The target is a bacterial ATPase, with the sequence: MKQVRFLFILFFALSTQQVWAQDAAIKTDTIVVKGNCSMCKERIEEACYVPGVKKALWNASTQKLIVIYKPSKVSLQQITQQIVAVGHDAAQSKASDAAYKKLPDCCTYRSKKCDN

The starting minibinder has the sequence: DYFFKFLFKNNGNYKVFYKMSMKLMKEIEKLMKELEKRGMSPELEQFIDRLELMKKMVGDPDDPLDAEAMQQIFKMLLRLKRKVRALMRRARRQ

Predicted structure:
């Protein structure tokens, strides 16, 4: 009888320790990134790869970017600014006219479509 | 577990792309040093900054890339090498 009570206390304490070991440094977020075709995909995804980013996947049909990253190393805002810097509007941030004008003609999502 | 054995198959692909990426980084650095002898340009400076970012991502032992991300880095390095070689060809014609 006393041995069974002792085991329950130890088992309960071990369960609480496992909860504390859930310090996961990985976050997944989805943002809208403006772009008009699959040729933009490489530019957008490559801009995301900075220290702390594990994966970036952009879909031209939905204009949604999925990013998997470590929040301890990089913020979503920092990733967003990297995308904006290469000329693509991302989330609520607009690329400067200068960065947008550097895009290839096929990627000029503000004024024309790239169907190829 | 046999399911995790399938996931570890990607570790083999990781090692291949890691080794190829390290070799590419050394090749690109050599080309950039040759270009620097002709003077720093804004285009070369951009290429150097891009390489340094990729080196930081590949060399982080606390945040290892998965096999797909490592493959993406390798493809980015190949594109960078082509751009540096194109710049080198333009510089040699002048």

All structures and binding outcomes described here are computed predictions, not experimental measurements.

## Trial 1

The starting binder receives D63S+P64K+E68L+M76Q. Its loop residue D63 forms salt bridges with target K54 and K70, and P64 makes a backbone hydrogen bond to K54. In helix 3, E68 pairs with target K55, and M76 rests against target E46 and Y49.

Once these mutations are made, the binder is predicted to grip far more loosely, and the starting design remains the incumbent. No reliable pose emerges, though removing acids that face target lysines is a plausible cause.

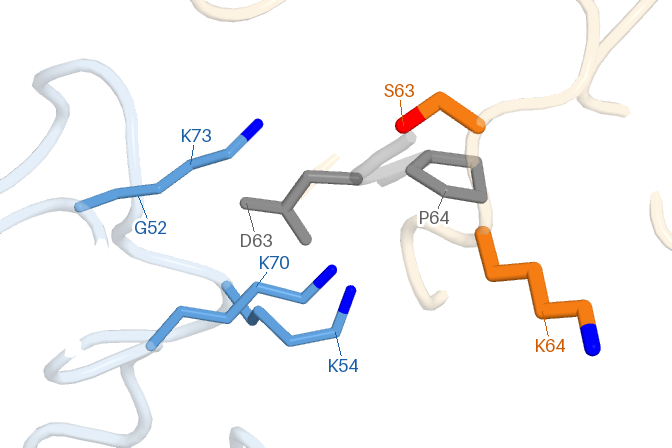
D63S+P64K is overlaid on the earlier pose, with old side chains gray, new ones orange, and target residues including K54, K70 and K73 blue. Here and below, any dashes link polar atoms that lie close in one sampled model; the text follows the consensus of the predictions, so the two can differ.

## Trial 2

L53V+D63N+D66N+R79S replaces both D63 and the binder's R79, which forms salt bridges with target E42 and E46. L53 and D66 only graze target P51 and K54, respectively.

The set is predicted to weaken binding greatly and is discarded. The variant cannot be placed with confidence, perhaps because it gives up charge pairs at separate parts of the site.

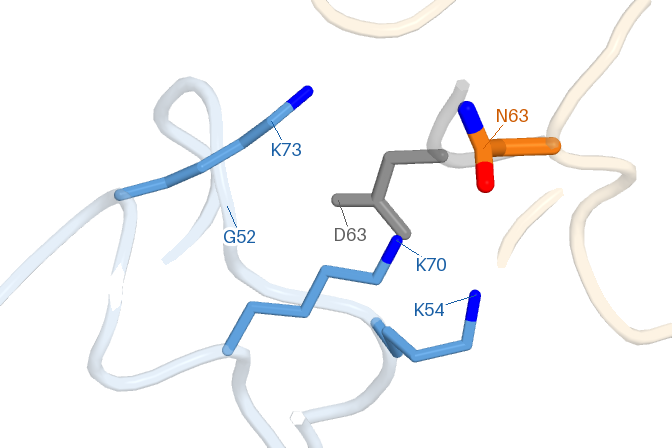
D63N is overlaid on the earlier pose beside target K54, K70 and K73.

## Trial 3

Of the binder residues changed in F6E+L53N+G59L+K75E, only L53 in helix 2 reaches the target, brushing P51.

Predicted affinity improves, and this variant becomes the incumbent. N53 lightly touches target Y49, V50 and P51. Elsewhere, binder K83 gains a salt bridge to target E46, while binder Q72 stops packing against target Y49. These shifts do not single out a responsible mutation.

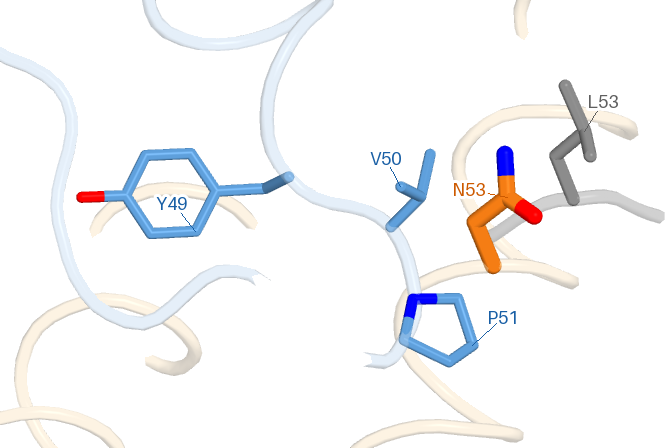
L53N is shown with target Y49, V50 and P51.

## Trial 4

N53D+A69L changes the lightly engaged N53 together with A69, a helix 3 residue with no lasting target contact.

The variant's computed affinity rises sharply, and both mutations are carried forward. D53 packs against target P51, and L69 against target Y49 and K54. Binder Q72 regains target Y49, and R79 adds packing against target E46. Leucine may cover nonpolar surface that alanine cannot reach, but this trial alone cannot separate the mutations.

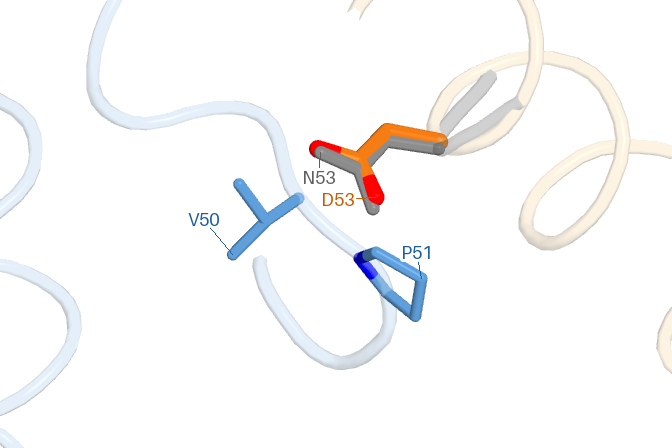
N53D is shown with target V50 and P51, with the old binder overlaid on the new pose.

## Trial 5

D53S+D63E+E68K+M76L alters the binder's contacts with target P51 (from D53), K54, K70 and K73 (from D63), K55 (from E68), and E46 and Y49 (from M76).

The predicted effect on binding is unfavorable, so the incumbent stays. E63 forms salt bridges with target K54, K70 and K73, and L76 keeps methionine's partners. However, S53 only skims the target and K68 loses target K55. Charge reversal at 68 is one plausible contributor.

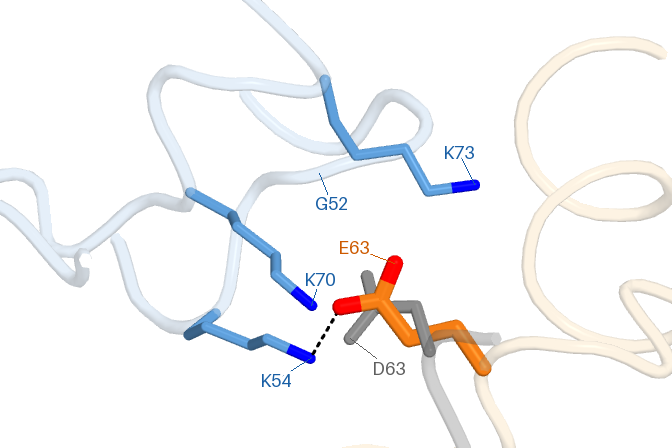
D63E is shown with target K54, K70 and K73.

## Trial 6

F3P+M25I+L65P+M88L falls mostly outside the interface, with only the binder's loop residue L65 grazing target K54.

With these changes, the binder is expected to hold about as tightly as the incumbent, which is retained. P65 has no persistent contact, binder E68 gains packing against target K55, and D63 loses packing against target K73. The light contact at 65 appears dispensable.

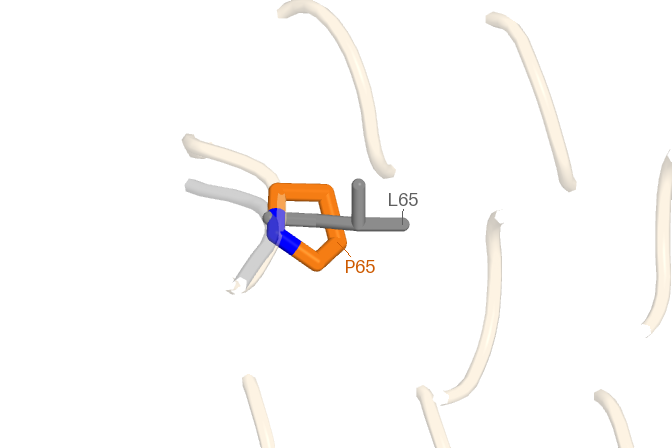
L65P is shown with the old binder overlaid on the new pose and no target residue near enough to draw.

## Trial 7

F74L+K83R changes two helix 3 residues, neither of which steadily contacts the target in the incumbent.

The pair is predicted to leave binding essentially unchanged and is not adopted. R83 forms a salt bridge with target E46, and binder P64 makes a backbone hydrogen bond to target K54, but R79 loses its packing against E46. Another arginine may add little at a glutamate that is already paired.

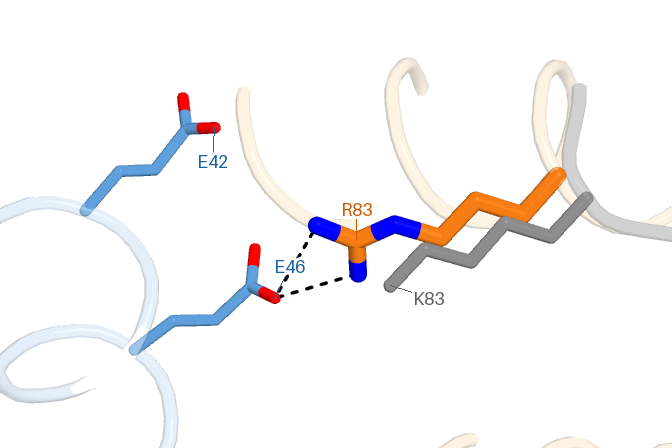
K83R is shown with target E42 and E46.

## Trial 8

K15E+D53N reverses a helix 1 charge outside the interface and neutralizes D53, which lies against target P51.

Modelled affinity shows no real departure from the incumbent, which stands. N53 packs against target V50. Binder R50 trades its hydrogen bonds to the target backbone for a salt bridge with E46. The charge at 53 therefore seems unnecessary.

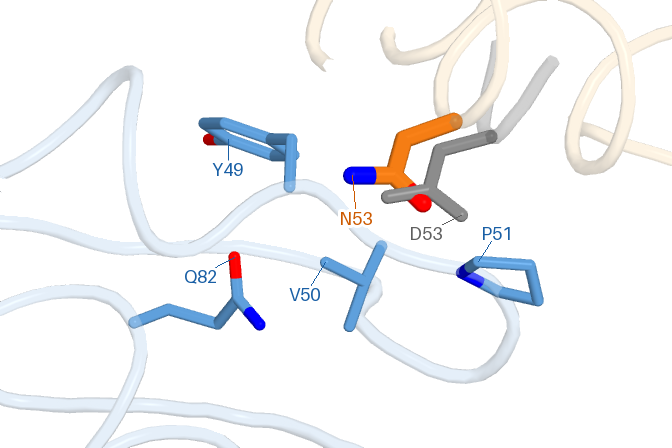
D53N is shown with target Y49, V50, P51 and Q82.

## Trial 9

In Y2R+R50E, binder Y2 has no stable target contact, whereas R50 in helix 2 hydrogen bonds to the backbone of target E46 and Y49.

The variant's predicted affinity falls far below the incumbent's, and it is set aside. No dependable pose is found. Glutamate cannot donate arginine's hydrogen bonds and may be repelled by target E46, although a contribution from Y2R cannot be excluded.

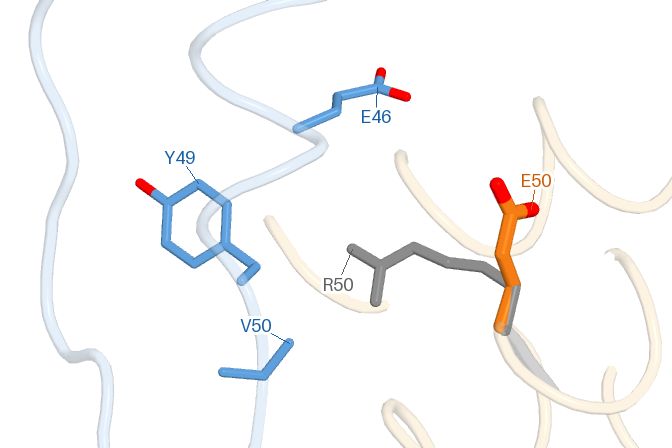
R50E is overlaid on the earlier pose beside target E46, Y49 and V50.

## Trial 10

D53N+M88L again replaces the aspartate against target P51, now alongside a helix 3 methionine outside the interface.

The computed effect on binding is neutral, and the incumbent is kept. N53 again settles against target V50, while binder R79 loses packing against target E42 and E46. Since restoring asparagine is tolerated with different companions, A69L is the likelier source of the gain in trial 4.

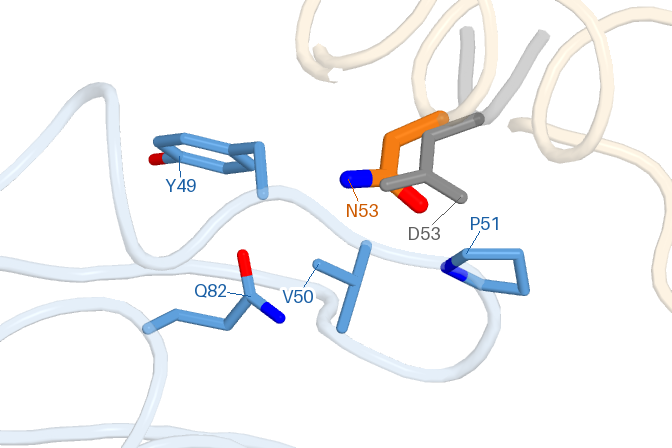
D53N is shown beside target Y49, V50, P51 and Q82.

## Trial 11

M57F+Q72N changes two binder residues that pack against target Y49. M57, in helix 2, also covers target V50 and P51.

Once both are made, the binder is predicted to grip much more loosely, and neither is kept. F57 has the same partners as methionine, N72 hydrogen bonds to target Y49 instead of packing, and binder D63 loses packing against target K73. The rigid ring may fit less well, or the shorter amide may cover the tyrosine less fully.

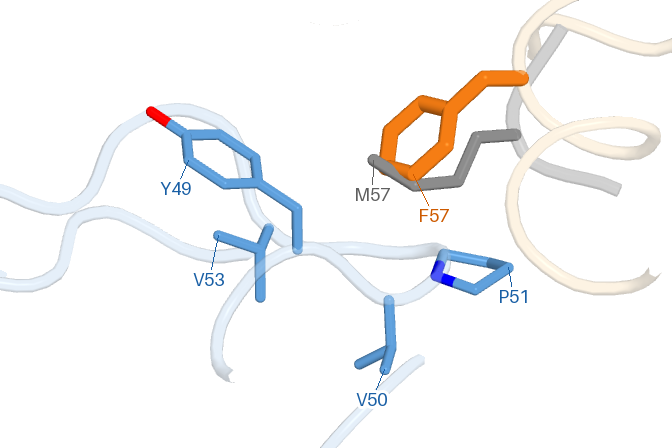
M57F is shown with target Y49, V50, P51 and V53.

## Trial 12

Y2K+R50D+D60Y+E68Y replaces the noncontacting Y2, the backbone-binding R50, and the acids D60 and E68, which pair with target K73 and K55, respectively.

The combination is predicted to weaken binding severely and is dropped. Its placement is uncertain, but an acid at 50 and the removal of salt bridges could each contribute.

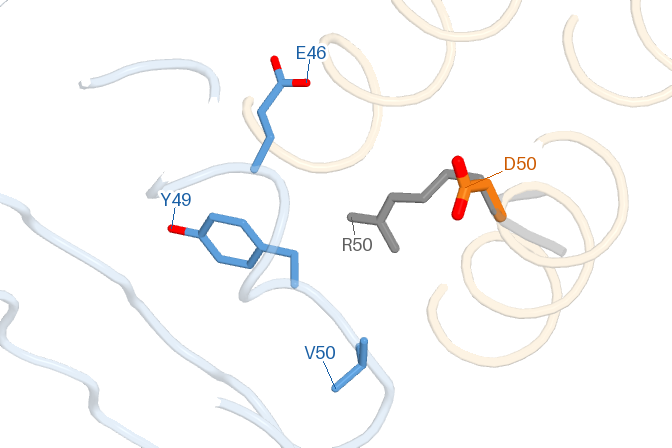
R50D is overlaid on the earlier pose beside target E46, Y49 and V50.

## Trial 13

Y2F+F3H+D63N+R79F joins two changes outside the interface to the replacement of D63, among the target's lysines, and R79, against target E42 and E46.

Predicted affinity declines steeply from that of the incumbent, which remains. The complex has no trustworthy pose. As in trial 2, both 63 and 79 lose their charge, suggesting that at least one of those charges matters.

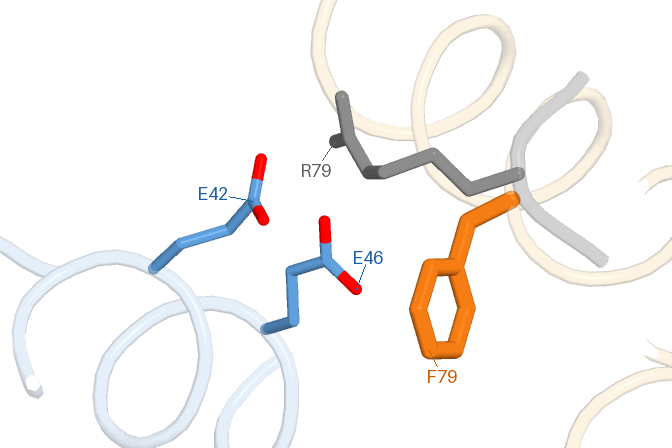
R79F is overlaid on the earlier pose beside target E42 and E46.

## Trial 14

R50I+D63E+Q72L+R79G changes the binder residues that meet, in order, the target's backbone at E46 and Y49, its lysine cluster, Y49, and the E42 and E46 pair.

The variant's expected affinity is greatly reduced, and it is not carried forward. No pose is reliable enough to interpret. Because E63 preserves the salt bridges in trial 5, the missing arginines are the stronger suspects.

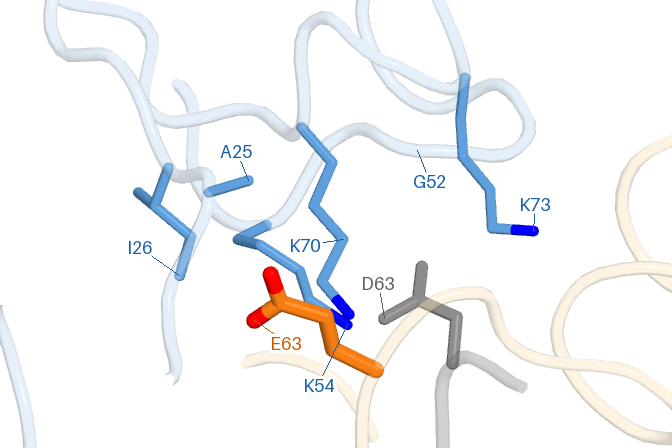
D63E is overlaid on the earlier pose beside target K54, K70 and K73.

## Trial 15

F3Y+L69M alters the noncontacting F3 and the leucine that lies against target Y49 and K54.

The prediction for binding is unfavorable, leaving the incumbent in place. Y3 makes no sustained contact and M69 keeps leucine's partners, so the contacts do not explain the decline. Leucine's branched, less flexible side chain may simply fit better.

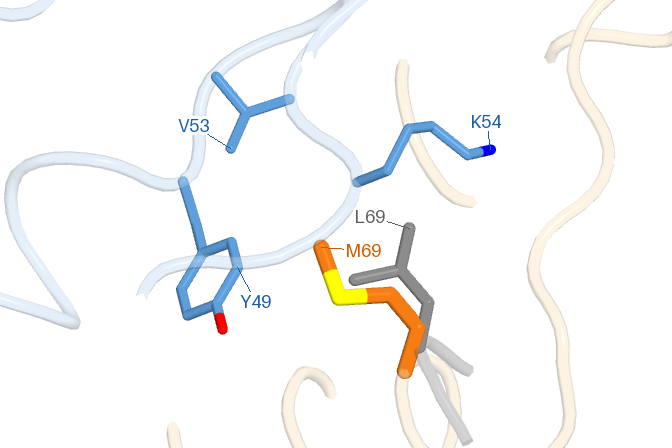
L69M is shown with target Y49, V53 and K54.

## Trial 16

Y2W+D53K enlarges a binder residue outside the interface and reverses the charge beside target P51.

So changed, the binder is predicted to grip about as tightly as the incumbent, which is retained. K53 packs against target V50 and hydrogen bonds to target Q82, while binder K56 and R79 lose packing against target P51 and E46, respectively. Position 53 apparently accepts either charge.

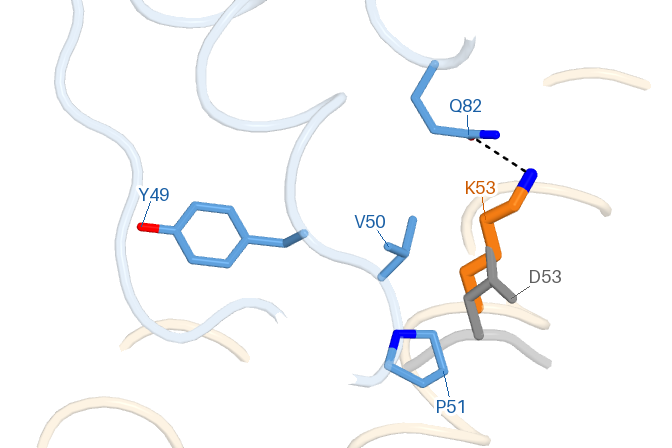
D53K is shown with target Y49, V50, P51 and Q82.

## Trial 17

In Y2L+D62W+Q72W+R79Y, binder Y2 lacks a steady partner, D62 brushes target K70, Q72 rests on target Y49, and R79 pairs with target E42 and E46.

These mutations are predicted to weaken binding greatly and are discarded. The variant has no well-defined pose. Tyrosine cannot replace arginine's charge, and the tryptophans may crowd the interface.

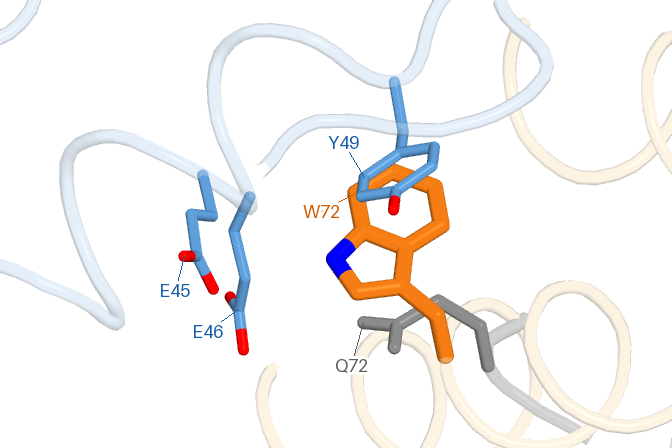
Q72W is overlaid on the earlier pose beside target E45, E46 and Y49.

## Trial 18

D60A+M76L replaces the loop acid paired with target K73 and the methionine against target E46 and Y49.

Computed affinity shows a large decline, and the incumbent stands. A60 only grazes target K73, against which binder D62 now packs in place of D63, while L76 keeps methionine's partners. The lost salt bridge is the most visible explanation, but M76L also appears in the decline of trial 5 and may share responsibility.

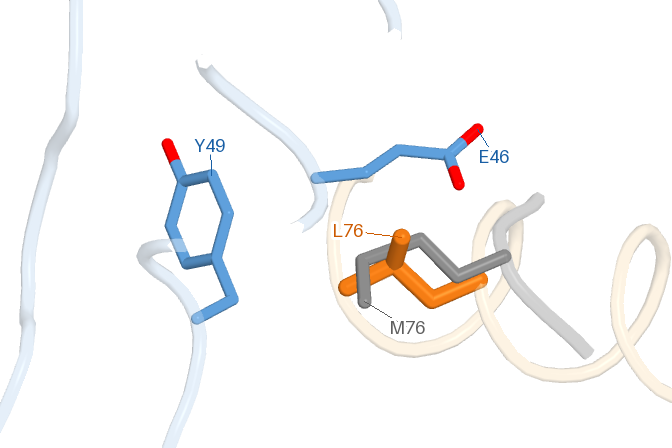
M76L is shown with target E46 and Y49.

## Trial 19

Y2F+M57F+D60N+L65K changes the noncontacting Y2 along with M57, which covers target Y49 to P51, D60, which pairs with target K73, and L65, which skims target K54.

The variant's predicted affinity is far lower than the incumbent's, and it is rejected. Although it cannot be placed reliably, it combines features of trials 11 and 18, namely phenylalanine at 57 and an uncharged residue at 60.

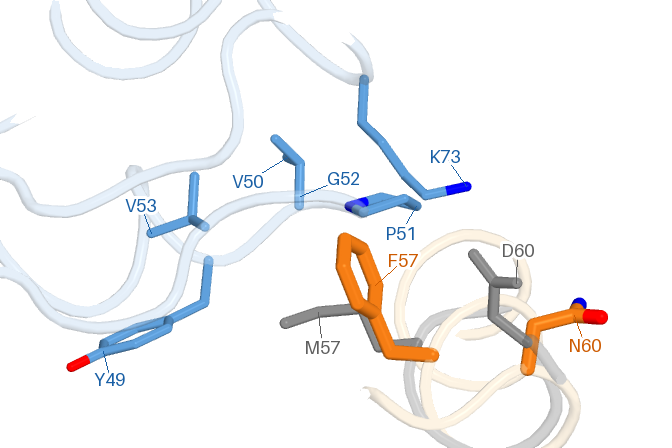
M57F+D60N is overlaid on the earlier pose beside target Y49, V50, P51 and K73.

## The final design and its interface

The best design is that of trial 4, which carries F6E+L53D+G59L+A69L+K75E and is predicted to bind far better than the start.

Its sequence is: DYFFKELFKNNGNYKVFYKMSMKLMKEIEKLMKELEKRGMSPELEQFIDRLEDMKKMVLDPDDPLDAELMQQIFEMLLRLKRKVRALMRRARRQ

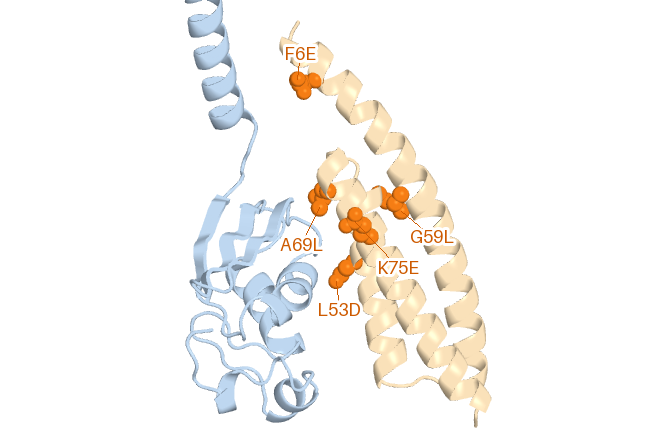
The final complex is shown with the target pale blue, the binder pale orange, and side chains that differ from the start as orange spheres.

The predictions favor a binder that packs closely around target Y49, V50 and P51. In the confidently modelled final interface, binder M57, L69, Q72 and M76 surround the tyrosine, while D53 and K56 lie against the proline. Leucine at 69 is the best-supported improvement. Shape seems to matter as well as hydrophobicity, since variants containing M57F, L69M or M76L all fare worse, even where the contacts persist, although none of these mutations is tested alone.

Around this patch, the predictions favor complementary charge. Acids at binder positions 60, 63 and 68 meet target K54, K55, K70 and K73, arginine at 79 meets target E42 and E46, and arginine at 50 donates hydrogen bonds to the target backbone. Position 53 is more permissive, accepting aspartate, asparagine or lysine, and an added salt bridge from 83 brings no evident gain. The changes most clearly to avoid are those that neutralize or reverse the charges at 50, 60, 63, 68 and 79. Their individual contributions remain unresolved, but every variant with such a change is predicted to bind more weakly.